A tryptophan on one of the target's helices sits among charged and polar neighbors, close to a loop containing a glycine and a proline. This site belongs to a DUF721 domain-containing protein from Betaproteobacteria, and the binder was a nanobody, numbered here sequentially along its chain. All structures and effects on binding were computed, and none was tested experimentally.

Target sequence: MMCTLLPFTRVALGFPATTMPSPFRSPHVFSLEEAAGAAPTLAALQERIRQSDWCLQQIRPLMPAALRPHVVAGPLEDTDWCLLVRSTAASTKLRQLLPRFLERLTEQGAPIRTIRLKVQSPVR

Starting nanobody: QVQLVESGGGLVQAGGSLRLSCAASGSISSIFNMGWYRQAPGKERELVAAIWVNGDSTYYADSVKGRFTISRDNAKNTVYLQMNSLKPEDTAVYYCAANLFGGDFKYWGQGTQVTVSS

In silico complex, binder last:
Amino acid sequence: MMCTLLPFTRVALGFPATTMPSPFRSPHVFSLEEAAGAAPTLAALQERIRQSDWCLQQIRPLMPAALRPHVVAGPLEDTDWCLLVRSTAASTKLRQLLPRFLERLTEQGAPIRTIRLKVQSPVR
Amino acid sequence: QVQLVESGGGLVQAGGSLRLSCAASGSISSIFNMGWYRQAPGKERELVAAIWVNGDSTYYADSVKGRFTISRDNAKNTVYLQMNSLKPEDTAVYYCAANLFGGDFKYWGQGTQVTVSS
């Protein structure tokens, strides 16, 4: 399960004429018409981003204020939701809160079964 | 403003099936996810099943997984709960709920009684 946003979605799918996921990918595996014919790709990814942001909003009040700037909503795949955390120290503190976060999401009716933490340290 | 109307509850023998419906009306374009909750007498309300409105991702409580199926008809703005292999412990008032995007509003239906006799 990847806990990172895929670069492909940011670059390619608003402008099908210009972007490939990889320069060495076979042309027959990926085409502009197939990408456009994947139909809900951009709209679906925008909706998953909105779903992830909504989940973060539900649990944000349960976080100590000092931890909130270190947490970013990450990928949501099926019922697996990823939180991106800016430091290992924040990740350690947030891990203790995960059972409470999941309880809150369940109370709010989010279709989330697991929350995963991924440390994604910015440079320095 | 959203209104949620449940239907399909009733009395059924153990092992039987029921299909609950929840029709949404009003400002439904902002509905974000929908779910079914249940509350038995003396117990806390629990989430039974949930669905993202614009996707196929679903959640089921462990106690109903494999027996209950949530689905949505986007054209009718209706969410269904197909309940199979019903057990007496499934007896509860079942509530439909919806969350709206862009706000923290959660809307509830009035509930529908499901009674499973042995």
């Amino acid at each position: 399960m990847m806990c990172t946003l895929l670069p492909f979605t940011r670059v390619a799918l608003g402008f099908p004429a210009t972007t490939m996921p990889s320069p060495f990918r076979s042309p027959h595996v990926f085409s502009l018409e197939e990408a456009a014919g994947a139909a809900p790709t951009l709209a679906a990814l925008q909706e998953r981003i909105r779903q992830s942001d909504w989940c973060l909003q539900q649990i944000r009040p349960l976080m100590p204020a000092a931890l909130r700037p270190h947490v970013v909503a990450g990928p949501l795949e099926d019922t697996d939701w990823c939180l991106l955390v800016r430091s290992t120290a924040a990740s350690t503190k947030l891990r203790q809160l995960l059972p409470r976060f999941l309880e809150r999401l369940t109370e709010q009716g989010a279709p989330i079964r697991t929350i995963r933490l991924k440390v994604q340290s910015p440079v320095r | 403003q959203v209104q949620l109307v449940e239907s399909g509850g009733g009395l059924v023998q153990a092992g039987g099936s029921l299909r609950l419906s929840c029709a949404a009306s009003g400002s439904i374009s902002s509905i974000f996810n929908m779910g079914w909750y249940r509350q038995a007498p003396g117990k806390e309300r629990e989430l039974v099943a949930a669905i993202w409105v614009n996707g196929d991702s679903t959640y089921y409580a462990d106690s109903v997984k494999g027996r209950f199926t949530i689905s949505r008809d986007n054209a009718k703005n209706t969410v269904y709960l197909q309940m199979n292999s019903l057990k007496p412990e499934d007896t509860a008032v079942y509530y439909c709920a919806a969350n709206l995007f862009g706000g923290d509003f959660k809307y509830w239906g009035q509930g529908t009684q499901v009674t499973v006799s042995s």

In the starting model, the target's tryptophan, W54, touched binder residues F32, W52 and N99. The nanobody's framework and CDR2 met the target loop running from G109 to R113. This design was the first lead.

With F32R and N33R introduced in CDR1, predicted affinity fell. Binder F32 had rested against target R50, Q51 and W54, while N33 only grazed the site. The mutant could not be placed reliably, though added positive charge near target R50 may have been unwelcome.

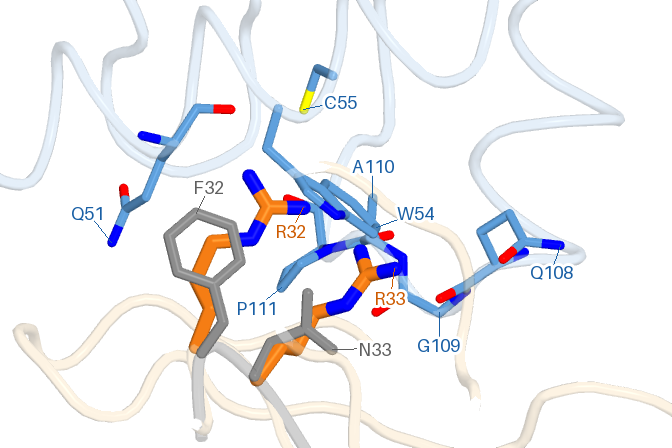
F32R and N33R overlaid on the earlier pose near target Q51, W54 and G109, with old side chains gray, new ones orange and target residues blue. Dashes in these pictures mark polar contacts in a single prediction; the text follows the consensus of the predictions, so the two can differ.

The D104S mutant was predicted to bind less tightly than the current lead. Binder D104, in CDR3, had no lasting contact with the target and the mutant's pose was uncertain, so contacts did not explain the loss.

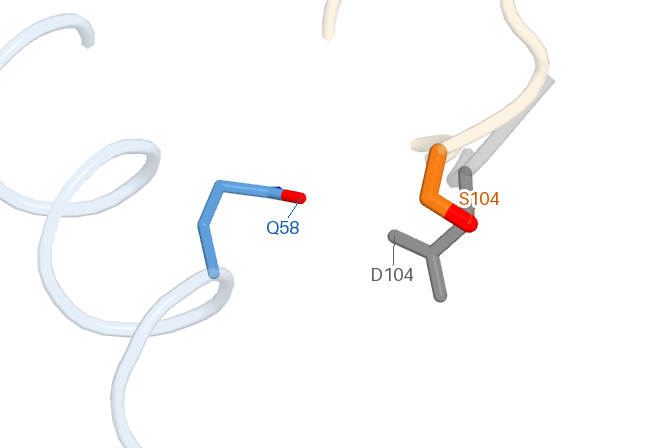
D104S overlaid on the earlier pose near target Q58.

For the mutant combining N54T, N99K and K106P, modeled binding weakened. Binder N54 had touched target E47, while N99 and K106 had hydrogen-bonded to the backbone of target Q108. Proline cannot donate such a bond, but without a dependable pose no single mutation could be blamed.

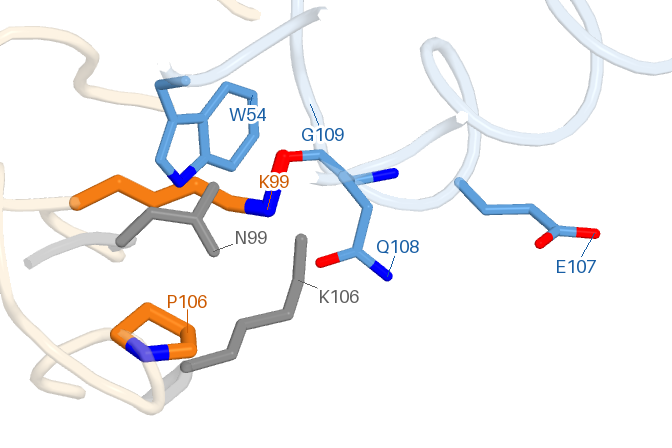
N99K and K106P near target W54, E107, Q108 and G109.

Next came F32E with N33V, which hurt predicted binding. An acid replaced the ring that had lain against target R50, Q51 and W54, and valine removed a polar group next door. No convincing complex emerged, so neither charge at binder position 32 had helped in these pairings.

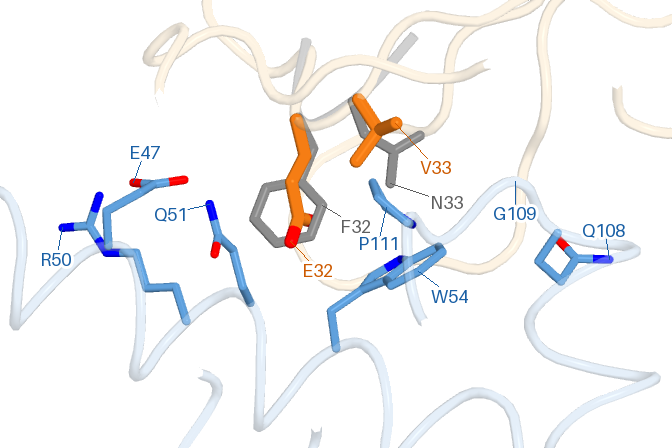
F32E and N33V overlaid on the earlier pose near target R50, Q51 and W54.

With F101Y and G103S in CDR3, predicted affinity rose sharply. Binder F101 had leaned on target R50; tyrosine kept that contact and added packing and a hydrogen bond to target E47, a natural partner for its hydroxyl. Binder S103 made no persistent contact, while N33 gained a bond to the target's G109 backbone. The tyrosine offered the likelier explanation, but both mutations entered the new lead together.

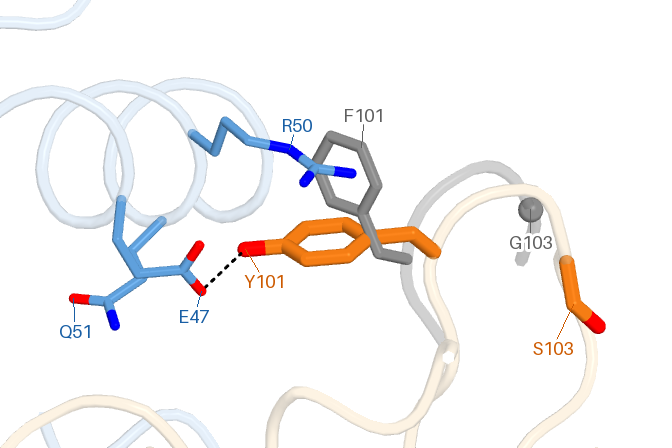
F101Y and G103S with target E47, R50 and Q51.

The F32V, N33P and N99A mutant was expected to bind far less tightly than the current lead. Binder F32 and N99 had both touched target W54, and N33 and N99 had bonded to the backbone of target G109 and Q108, respectively. Removing both amides at once may have been costly, though the pose was too uncertain to tell.

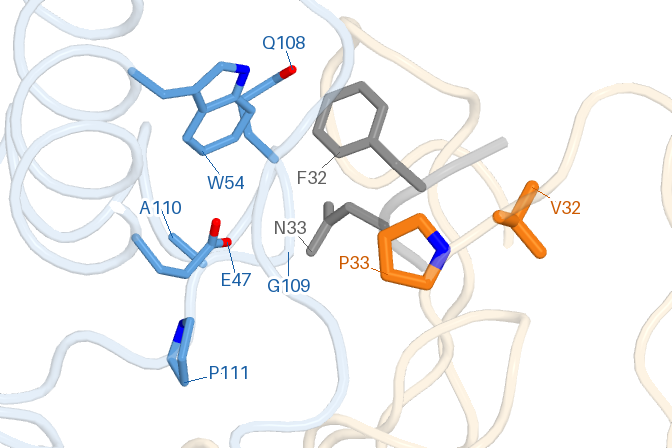
F32V and N33P near target W54, Q108, G109 and P111.

For Y59R with Y101F, computed binding strength dropped steeply. Binder Y59, in CDR2, had lain against target P111 and R113. Arginine kept the P111 contact and bonded to the target's I112 backbone, but binder Y60 and D62 lost their hydrogen bond and salt bridge to R113, perhaps through repulsion between the arginines. Binder F101 also gave up the hydrogen bond to target E47.

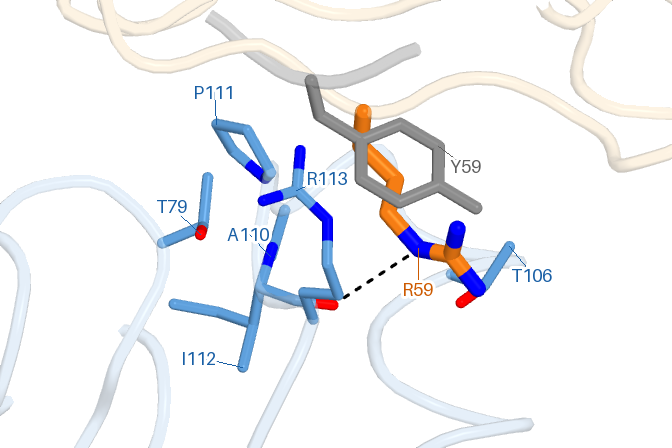
Y59R beside target P111, I112 and R113.

Consider F32M, I51P and Y59R, which together badly hurt predicted binding. The mutant had no trustworthy pose. It lost the rings that had met target W54, P111 and R113, and proline at binder position 51, which had only brushed P111, may have distorted the start of CDR2.

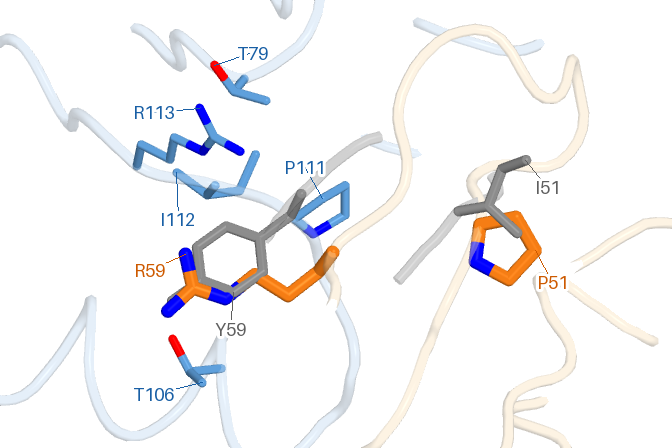
Y59R and I51P near target P111, I112 and R113.

With F32A alone, predicted affinity rose. Alanine gave up the ring's contact with target W54, and binder N33 traded its bond to target G109 for packing against P111. Binder N54 gained a backbone hydrogen bond to target Q51, and Y101 gained packing there. A smaller side chain may have let the neighboring loops settle more closely. F32A joined the lead.

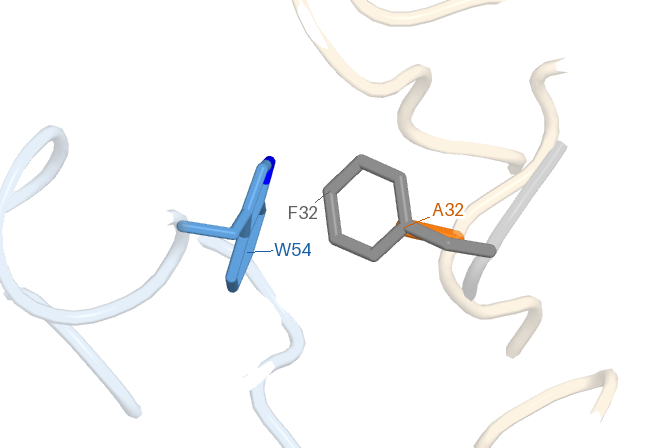
F32A beside target W54, with the earlier binder overlaid on the new pose.

The S57I mutant was predicted to bind about as tightly as the current lead. Binder S57, in CDR2, had hydrogen-bonded to both the side chain and backbone of target D78, whereas isoleucine only rested against it. Those bonds seemed dispensable, or were offset by new contacts such as binder Y59 against target I112. The mutation was not kept.

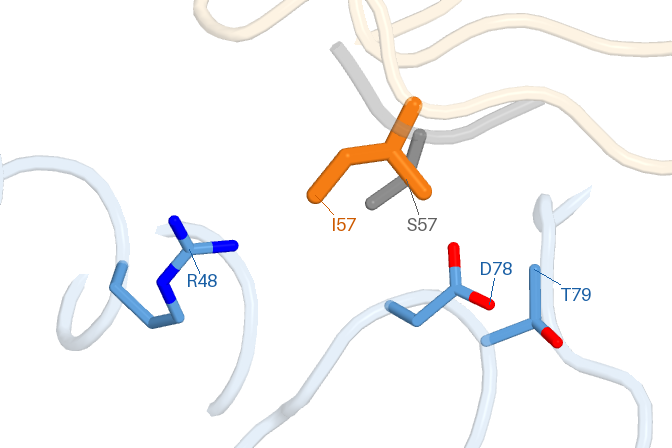
S57I near target R48, D78 and T79.

For N54Y with Y101F, modeled binding weakened. Binder Y54 preserved the contacts with target E47 and Q51. Binder F101 still lay against target R50, Q51 and W54, but could not hydrogen-bond to E47. This again pointed to the hydroxyl, although a cost from N54Y could not be excluded.

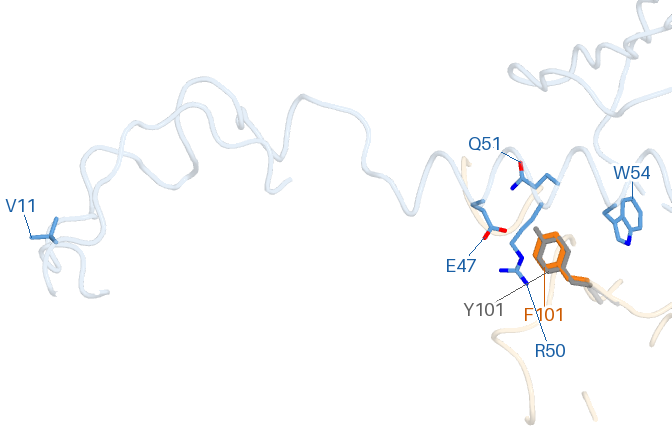
Y101F among target E47, R50, Q51 and W54.

Then came N54V, which left predicted binding essentially unchanged. Like asparagine, valine touched target E47 and bonded to Q51 through its own backbone, an interaction that needs no particular side chain. The lead kept N54.

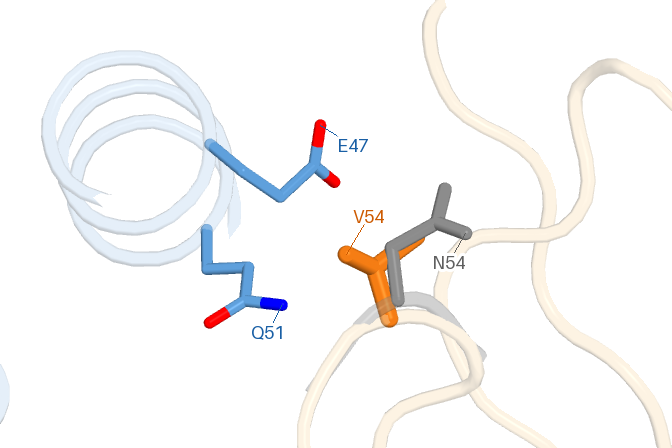
N54V beside target E47 and Q51.

With S30G, A50L and Y59F introduced, predicted affinity fell sharply. Binder S30 had no regular partner, but A50 and Y59 had both met target P111. Leucine may have crowded that proline, or the tyrosine hydroxyl may have mattered; no reliable pose was available to distinguish these possibilities.

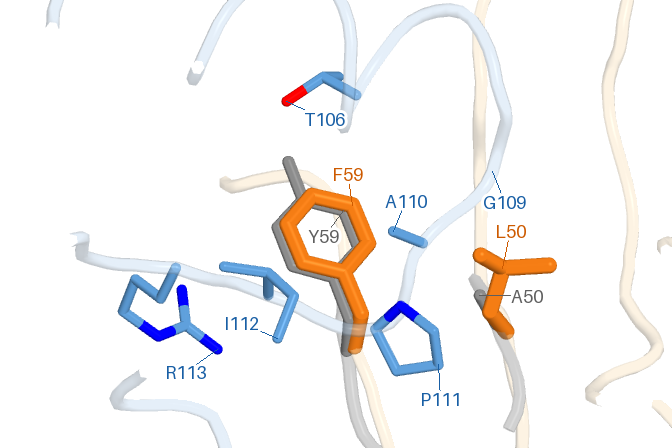
Y59F and A50L overlaid on the earlier pose near target P111, I112 and R113.

The N33P, S57T and D104T mutant was predicted to bind more tightly than the current lead. Binder position 33 shifted from target P111 to W54 and G109, where proline's ring suited a nonpolar surface. Binder T57 touched target D78 without serine's hydrogen bonds. Binder T104, unlike the aspartate, reached target Q58 and bonded to Q108 through its own backbone.

The backbones of binder L100 and G102 also gained bonds to target W54 and Q57, respectively, while binder N54 and N99 lost theirs to target Q51 and Q108. All three mutations were carried forward, with the credit shared. N33P had earlier appeared in a much poorer mutant, so its company evidently mattered.

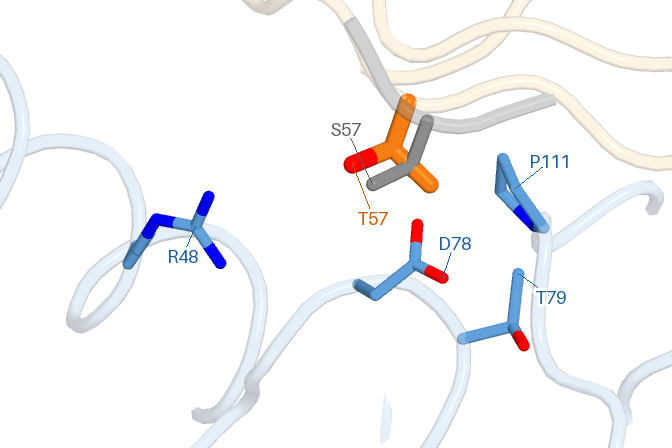
S57T near target R48, D78, T79 and P111.

For N54R with N99A, computed binding strength held roughly steady. Binder R54 still touched target E47 and regained the backbone bond to Q51, but brought positive charge near target R50. Binder A99 maintained contact with target W54, suggesting that the amide was unnecessary in this lead. Neither mutation was kept.

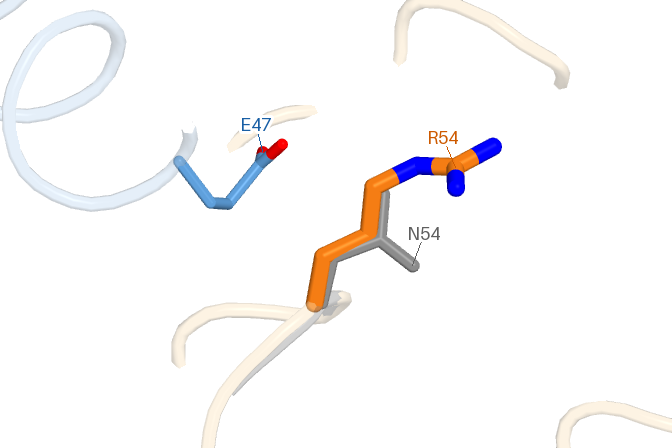
N54R beside target E47.

The best design overall carried F32A, N33P, S57T, F101Y, G103S and D104T. It was predicted to bind far better than the starting nanobody, with a confidently modeled interface.

Final nanobody: QVQLVESGGGLVQAGGSLRLSCAASGSISSIAPMGWYRQAPGKERELVAAIWVNGDTTYYADSVKGRFTISRDNAKNTVYLQMNSLKPEDTAVYYCAANLYGSTFKYWGQGTQVTVSS

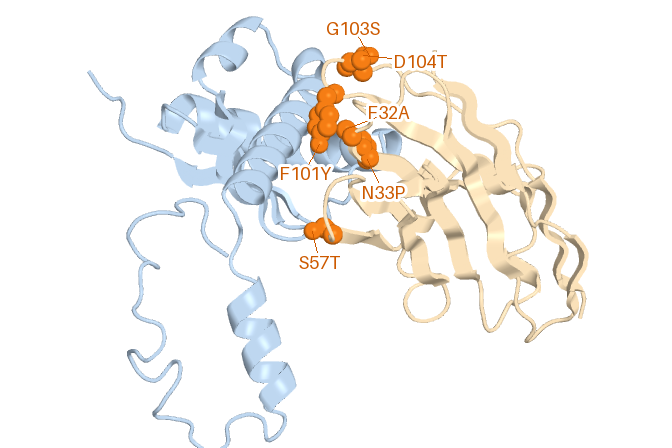
The final complex, with the target pale blue, the binder pale orange and the changed side chains as orange spheres.

The predictions favor surrounding target W54 with compact side chains, alanine at binder position 32 and proline at 33, alongside the binder's large W52, which was never varied. They favor tyrosine at binder 101, whose ring lies on the helix and whose hydroxyl can reach target E47. The neighboring CDR3 backbone, with S103 and T104, supplies hydrogen bonds to target W54, Q57, Q58 and Q108.

At the target loop, the models favor retaining binder Y37 and L47 against G109, A50 and Y59 against P111, and an acidic D62 opposite R113. Binder positions 54 and 57 appear more forgiving. The changes to avoid, though seen only in combinations, are charge at binder 32, bulk at 50, proline at 51 or 106, replacement of Y59 and loss of the Y101 hydroxyl.